Antibody design against an AGAP001528-PA-like protein

Target, an AGAP001528-PA-like protein from Nematocera: MSKKACKGSGKQSSKNTKPGGESNNKPTTTGPVYVDPKTGNVIVKILAKPGAKTNGITDVSEEGVGCQIAAPPLDGEANTELIKYLSKLLDLRKSDISLDRGSKSRQKTIVLDKSGCAHSVEHLLSIFHREASTEN

Starting Fv, with heavy (HC) and light (LC) chains each numbered sequentially: VH: QVQLQESGPGLVAPSQSLSITCTVSGFTRRNGAVNWVRQPPGKGLEWLGMITHFGKTNYNSALKSRLSISKDNSKSQVFLKMNSLHTDDTARYYCARDNHVGLVYWGQGTTLTVSS VL: DIVLTQSPASLSASVGETVTITCRASGNVGFFLAWYQQKQGKSPQLLVYSASKLEDGVPSRFSGSGSGTQYSLKINSLQPEDFGSYYCQHLLGRLPTFGGGTKLEIK

Predicted complex (target, then binder):
Amino acid sequence: MSKKACKGSGKQSSKNTKPGGESNNKPTTTGPVYVDPKTGNVIVKILAKPGAKTNGITDVSEEGVGCQIAAPPLDGEANTELIKYLSKLLDLRKSDISLDRGSKSRQKTIVLDKSGCAHSVEHLLSIFHREASTEN
Amino acid sequence: QVQLQESGPGLVAPSQSLSITCTVSGFTRRNGAVNWVRQPPGKGLEWLGMITHFGKTNYNSALKSRLSISKDNSKSQVFLKMNSLHTDDTARYYCARDNHVGLVYWGQGTTLTVSS
Amino acid sequence: DIVLTQSPASLSASVGETVTITCRASGNVGFFLAWYQQKQGKSPQLLVYSASKLEDGVPSRFSGSGSGTQYSLKINSLQPEDFGSYYCQHLLGRLPTFGGGTKLEIK
């Protein structure tokens, strides 16, 4: 068995977030999207830009995924709208998306629960790159 | 189980407009885009444009003044319109659905001949 | 716009040989590159995505490699069903374009 260890249990502490799969023999643990090796969950670094008229991905860089947010720069409203936008963009349930760090910061760490996210890091990067802000 | 099927007019005169319909059926788990690709006889594949599940469109830059892609979600249809046809537009036209890393599902294609 | 240049444009080979088809990008496309096979009279089929990952059902004699601007599709021990045309496509951003194609013919 892989491991039955189903600690099944219960809830773990807040440090129990987990990254997702691996891209090849040496998974990246830096950059804007990567797998947390401790948990298996996928980590997305967001550079938030509240106060926009529409939600959107503005750029993808080593520092993070730039995301304009259609909500005032109030922490609760912007964070809620960001999670709602990512849920639609990534085709994930809101319950599989959580904000781990940066509740009051423009640099936010988003965790995608591995059990709910079928996308690889490469797939996620492709989604973000396609949505980047350049008009066609 | 995802299936795409193109339908179009077959033969069109120069200077007229083309409208091709892509009917999408079957289960779709992801928010992939529907892409249009054409292939002139004996030549390679040319990407024409796409429409995402949110309705956002991108077009081949050389053709974008003549192209329009739209959809009708209630009928699971995507439409390609191309204006000002000329004989160089003679090709097989495909619709294909991506999963963001490749065009995974392809229709059989439909042939358009532009001739007087 | 990123332009993909495939080479060779055509190639003759015998069953059992190993061939390599190349795709050069005019700009860095990273791992956002796919390969397709098109048999005569049929729709294209995805072979390789993310530069080196095989689509389900593709035989292991196919392999993709490369990054940045240089990519290759290698076919080991050609089989009769492998003859046809091959295309690369980049999928970086919103303007995914195809290479010019490589026609692989029986010698």

All structures and binding effects here were computer predictions, not measurements.

Round 1 tried HC N31I in CDR-H1, which was predicted to be harmful. Asn31 had only grazed target Asp91 and Arg130, whereas isoleucine packed against Leu90, Asp91 and His119. The pose moved, and the salt bridge from HC Lys56 to target Glu131 and a hydrogen bond from HC His100 to target Arg130 were lost, perhaps outweighing the new packing. The starting design stayed as the parent.

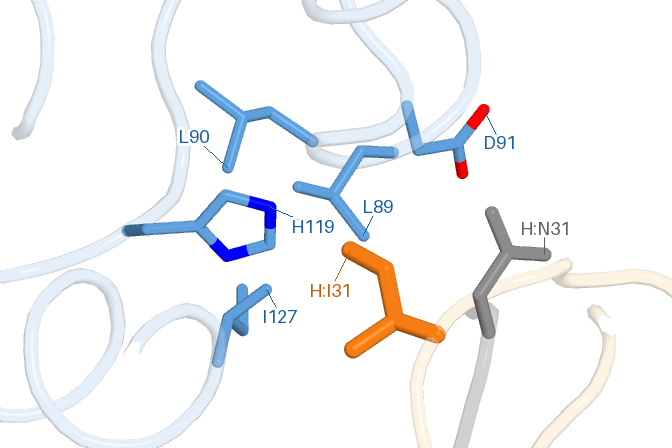
HC N31I near target Leu90, Asp91 and His119, with the old binder overlaid on the new pose (old side chain gray, new orange, target residues blue). In every panel, a dashed line is a polar contact in that particular model; the discussion ignores those that don't recur across predictions.

In round 2, HC H100P in CDR-H3 and LC F32L in CDR-L1 together ranked higher. His100 had hydrogen-bonded to target Ser126 and Arg130. Proline gave up those bonds but kept the packing on Ile127 and Arg130 and added His123. The LC leucine lay against target Glu122 and His123, where phenylalanine had covered Leu125, Ser126 and His129. In the shifted pose, HC Asn31 gained a backbone hydrogen bond to target Arg130, and HC Thr52 bonded to Glu131. Compact nonpolar side chains may have suited this helical surface, though neither change could be credited alone. This became the parent.

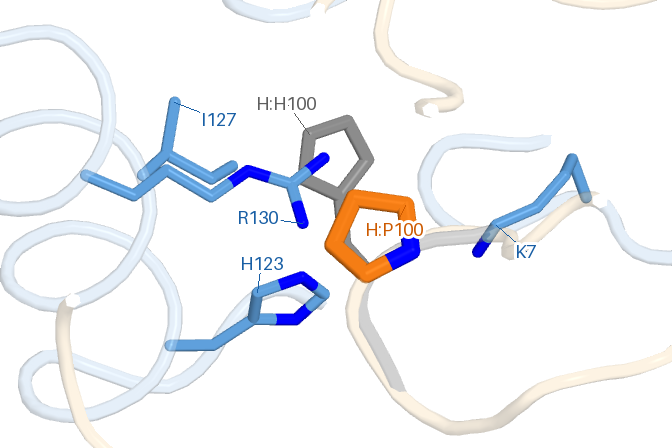
HC H100P near target His123, Ile127 and Arg130, with the old binder overlaid on the new pose.

Round 3 paired HC D98T in CDR-H3 with LC G93T in CDR-L3 and ranked far lower. Asp98 had formed a salt bridge with target Arg130, while Gly93 had brushed Ser126, His129 and Arg130. The variant could not be placed reliably, so losing the charge and crowding the glycine site both remained possible causes.

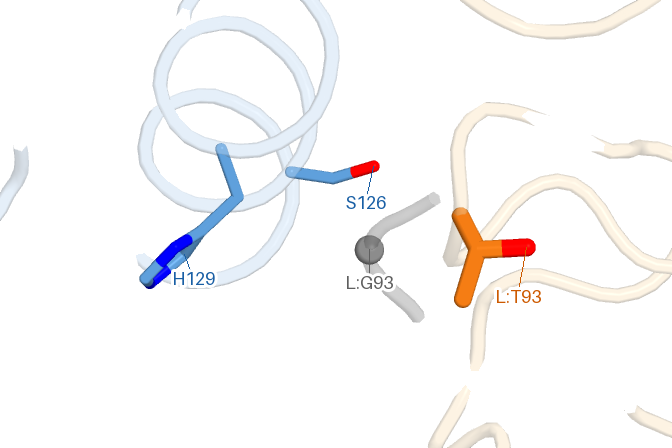
LC G93T with target Ser126 and His129.

HC Y105F in CDR-H3 and LC F31L in CDR-L1, in round 4, were predicted to be harmless, ranking about level with the parent. Neither position held a consistent target contact before or after. The parent was kept.

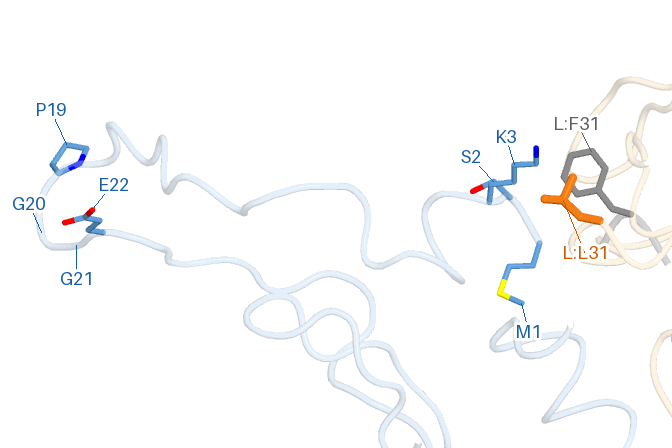
LC F31L near target Met1 to Lys3 and Pro19 to Glu22.

Round 5 made HC P100G, and the design ranked lower. Proline had rested against target His123, Ile127 and Arg130, but glycine only skimmed His123 and Arg130. The ring probably supplied both packing surface and loop stiffness, so the parent retained it.

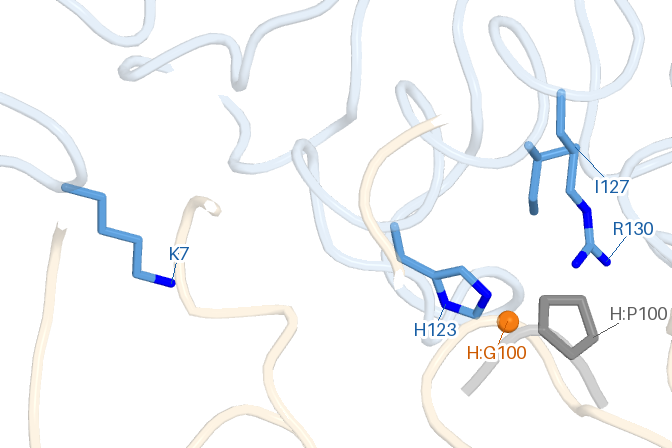
HC P100G with target His123, Ile127 and Arg130.

In round 6, LC D56Y in CDR-L2 was predicted to be harmless but no improvement. Neither aspartate nor tyrosine engaged the target steadily, and the change was not carried forward.

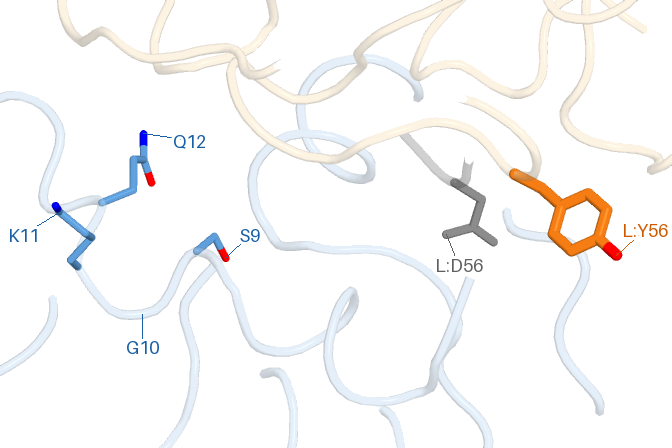
LC D56Y near target Ser9, Gly10, Lys11 and Gln12.

LC N28T in CDR-L1 ranked lower in round 7. Neither residue had a stable target contact, so there was no direct explanation. The pose did shift, costing LC Arg94 its hydrogen bond to the target Ala132 backbone and its packing on Glu135. The change was dropped.

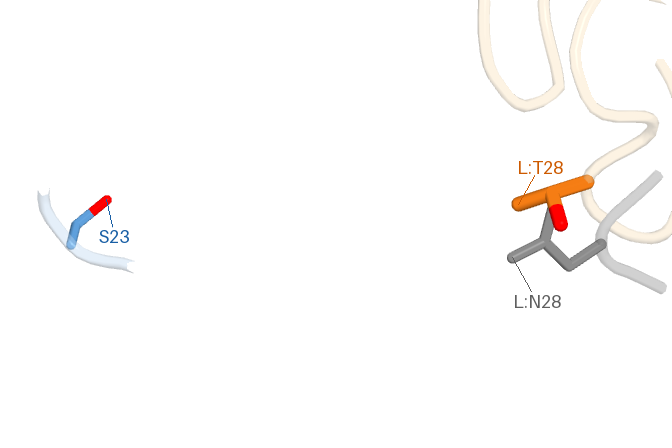
LC N28T near target Ser23.

Round 8 introduced HC F54W in CDR-H2, which was predicted to be harmful. Phenylalanine had nestled against target Tyr85, Lys88, Leu89 and Glu131. Tryptophan kept the rest but lost Tyr85 as the pose moved, suggesting that the larger ring fitted less well between these helices. Phenylalanine stayed.

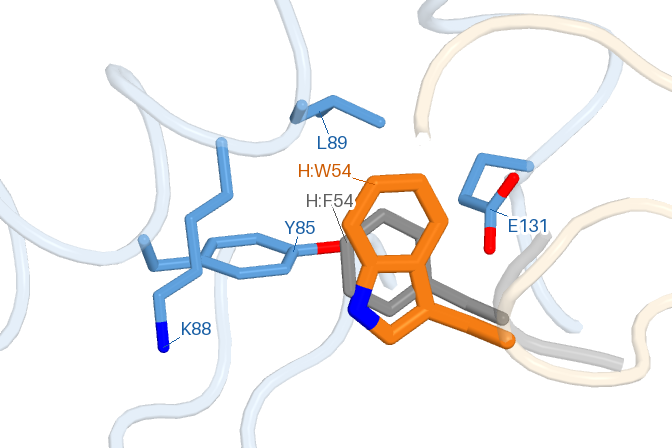
HC F54W with target Tyr85, Lys88, Leu89 and Glu131, with the old binder overlaid on the new pose.

For round 9, HC N58Q in CDR-H2 was combined with HC D98E, and the pair ranked far lower. Each change lengthened a side chain by one methylene. Gln58 merely packed on target Arg130, where asparagine had bonded to its backbone, while Glu98 preserved the salt bridge. HC Asn31 and Pro100 also lost their hold on that arginine. Spacing around it seemed to matter, although the two changes could not be separated. Both were discarded.

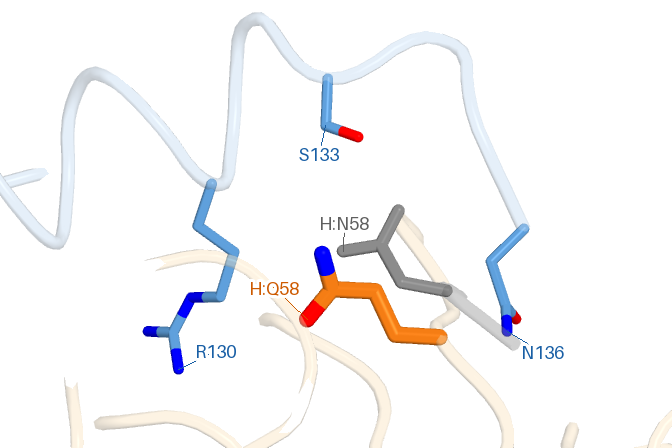
HC N58Q with target Arg130, Ser133 and Asn136.

Round 10, HC V101L in CDR-H3, ranked lower. Valine had touched target His123, and leucine reached Ser126 as well. However, CDR-H2 slid toward target Thr134 and Glu135, and HC Thr52, Phe54 and Lys56 lost contacts with Glu131. The added bulk may have displaced the binder, and valine was retained.

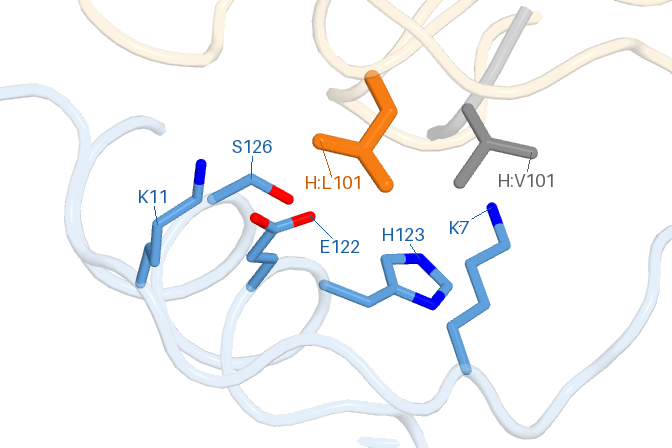
HC V101L with target Glu122, His123 and Ser126.

Round 11 brought LC Y49H in the framework and LC P96Y in CDR-L3, together predicted to be helpful. Position 49 had no lasting target contact either way. Pro96 had had none either, but tyrosine reached target Arg130 with a hydrogen bond, and HC Thr52 also came to pack on that arginine. The tyrosine was the likelier contributor, though it was not tested alone. Both changes entered the parent.

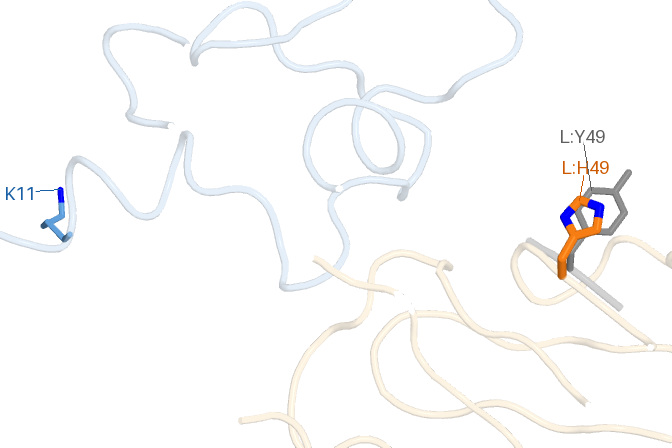
LC Y49H near target Lys11.

In round 12, HC N58D was predicted to be strongly harmful. The hydrogen bond to the target Arg130 backbone disappeared, and aspartate made only glancing contact with Ser133 and Glu135. HC Thr52 also let go of target Glu131. Aspartate lacks the amide's hydrogen-bond donor and may have been repelled by nearby glutamates. Given that glutamine had also missed the bond, the site appeared to need both the length and the chemistry of asparagine, which was kept.

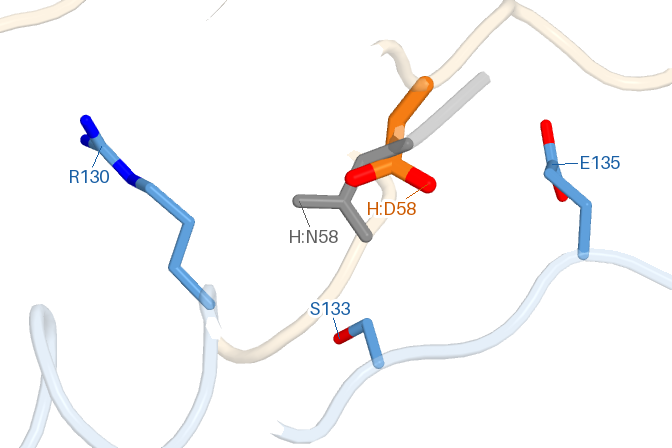
HC N58D with target Arg130, Ser133 and Glu135.

With HC V101P, round 13 ranked lower. Proline packed on target His123 as valine had, but the pose changed. Despite some new contacts, the HC Lys64 salt bridge to target Glu135 and the LC Gly93 backbone bond to target Ser126 were lost. As with leucine, keeping the local contact was not enough, possibly because valine's shape helped seat the binder. The parent stood.

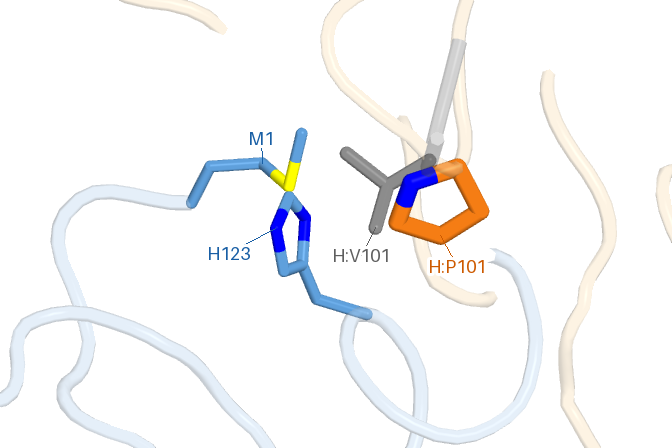
HC V101P with target His123 and Met1, with the old binder overlaid on the new pose.

Round 14 tested LC L92I in CDR-L3, a change predicted to be harmful. Leucine's faint contact with target Ser126 vanished, as did the HC Lys64 salt bridge to target Glu135 and a bond from LC Arg94 to the target Thr134 backbone. Branching closer to the backbone may have disturbed the loop, so leucine remained.

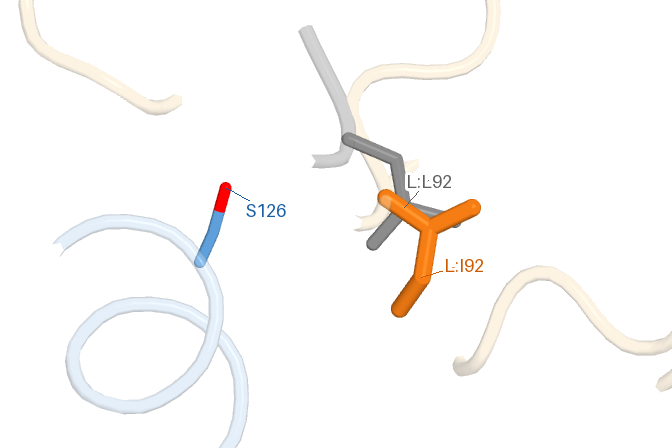
LC L92I with target Ser126.

HC R30P in CDR-H1 ranked higher in round 15. Arginine had formed a salt bridge with target Asp91, whereas proline packed on Lys88, and HC Thr52 lost its packing on target Arg130. These contacts alone did not explain the gain. Proline may have steadied the loop or removed a positive charge near target Lys88, and neighboring HC Arg29 paired with Asp91 in this design. It became the parent.

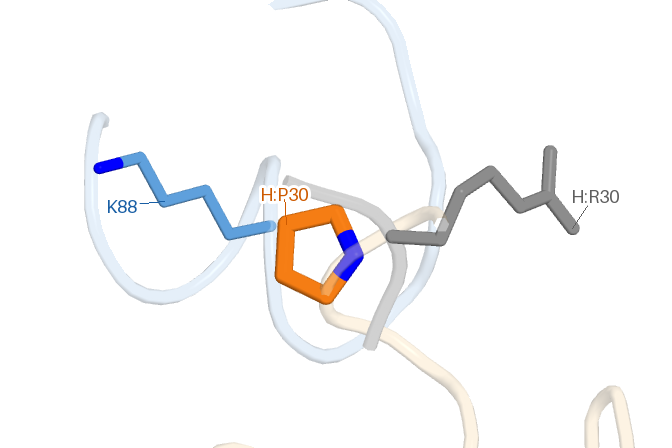
HC R30P with target Lys88, with the old binder overlaid on the new pose.

Round 16 combined HC G32S in CDR-H1 with LC L91N in CDR-L3 and ranked far lower. Gly32 had sat at the edge of target Arg130, and the Leu91 backbone had bonded to target Ser126. No dependable pose emerged for the variant, leaving it unclear which change was responsible. Neither was kept.

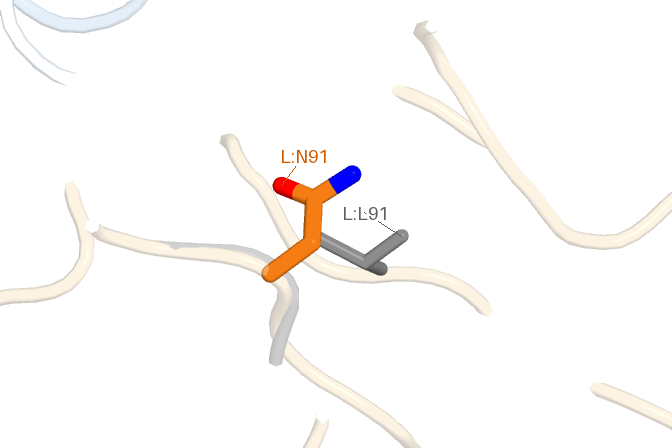
LC L91N overlaid on the earlier design's pose, with no target residue close enough to be drawn.

The best design was that of round 15, carrying HC R30P and H100P and LC F32L, Y49H and P96Y. It ranked far higher than the start and had a confidently predicted interface.

Final sequence: VH: QVQLQESGPGLVAPSQSLSITCTVSGFTRPNGAVNWVRQPPGKGLEWLGMITHFGKTNYNSALKSRLSISKDNSKSQVFLKMNSLHTDDTARYYCARDNPVGLVYWGQGTTLTVSS VL: DIVLTQSPASLSASVGETVTITCRASGNVGFLLAWYQQKQGKSPQLLVHSASKLEDGVPSRFSGSGSGTQYSLKINSLQPEDFGSYYCQHLLGRLYTFGGGTKLEIK

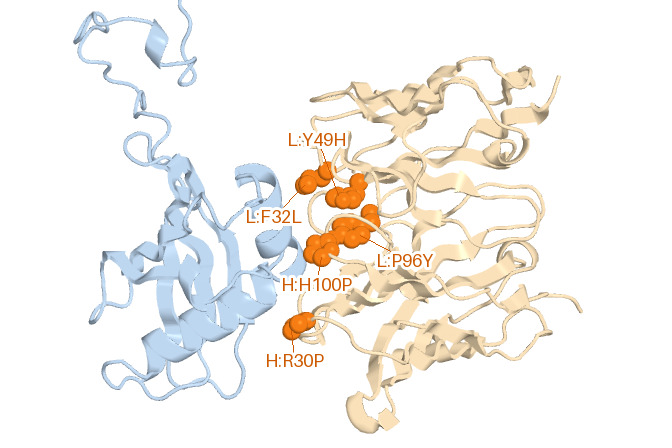
The final complex, with the target pale blue, the binder pale orange and side chains that differ from the start as orange spheres.

Overall, the predictions favored a binder that surrounded target Arg130, with a short acid at HC Asp98, a hydrogen-bonding aromatic at LC Tyr96, a short amide at HC Asn58 for its backbone, and support from HC Asn31 and Met50. The adjoining target helix, from Glu122 to Ile127, suited compact nonpolar residues at HC Pro100, HC Val101 and LC Leu32, with LC Leu91 and Gly93 making backbone bonds to Ser126. The target patch of Tyr85, Lys88 and Leu89 favored a single aromatic ring at HC Phe54, with HC Pro30 alongside. Polar side chains held the edges: HC Thr52 at target Glu131, HC Arg29 at target Asp91 and HC Lys64 at target Glu135.

The predictions argued against extra bulk at HC 54 or 101, proline at HC 101, glycine at HC 100, an acid at HC 58, isoleucine at HC 31 or LC 92, and threonine at LC 28. Paired changes involving HC Asp98 or the glycines at HC 32 and LC 93 fared especially poorly. New contacts tended not to pay when they came at the expense of the network around target Arg130 and Glu131.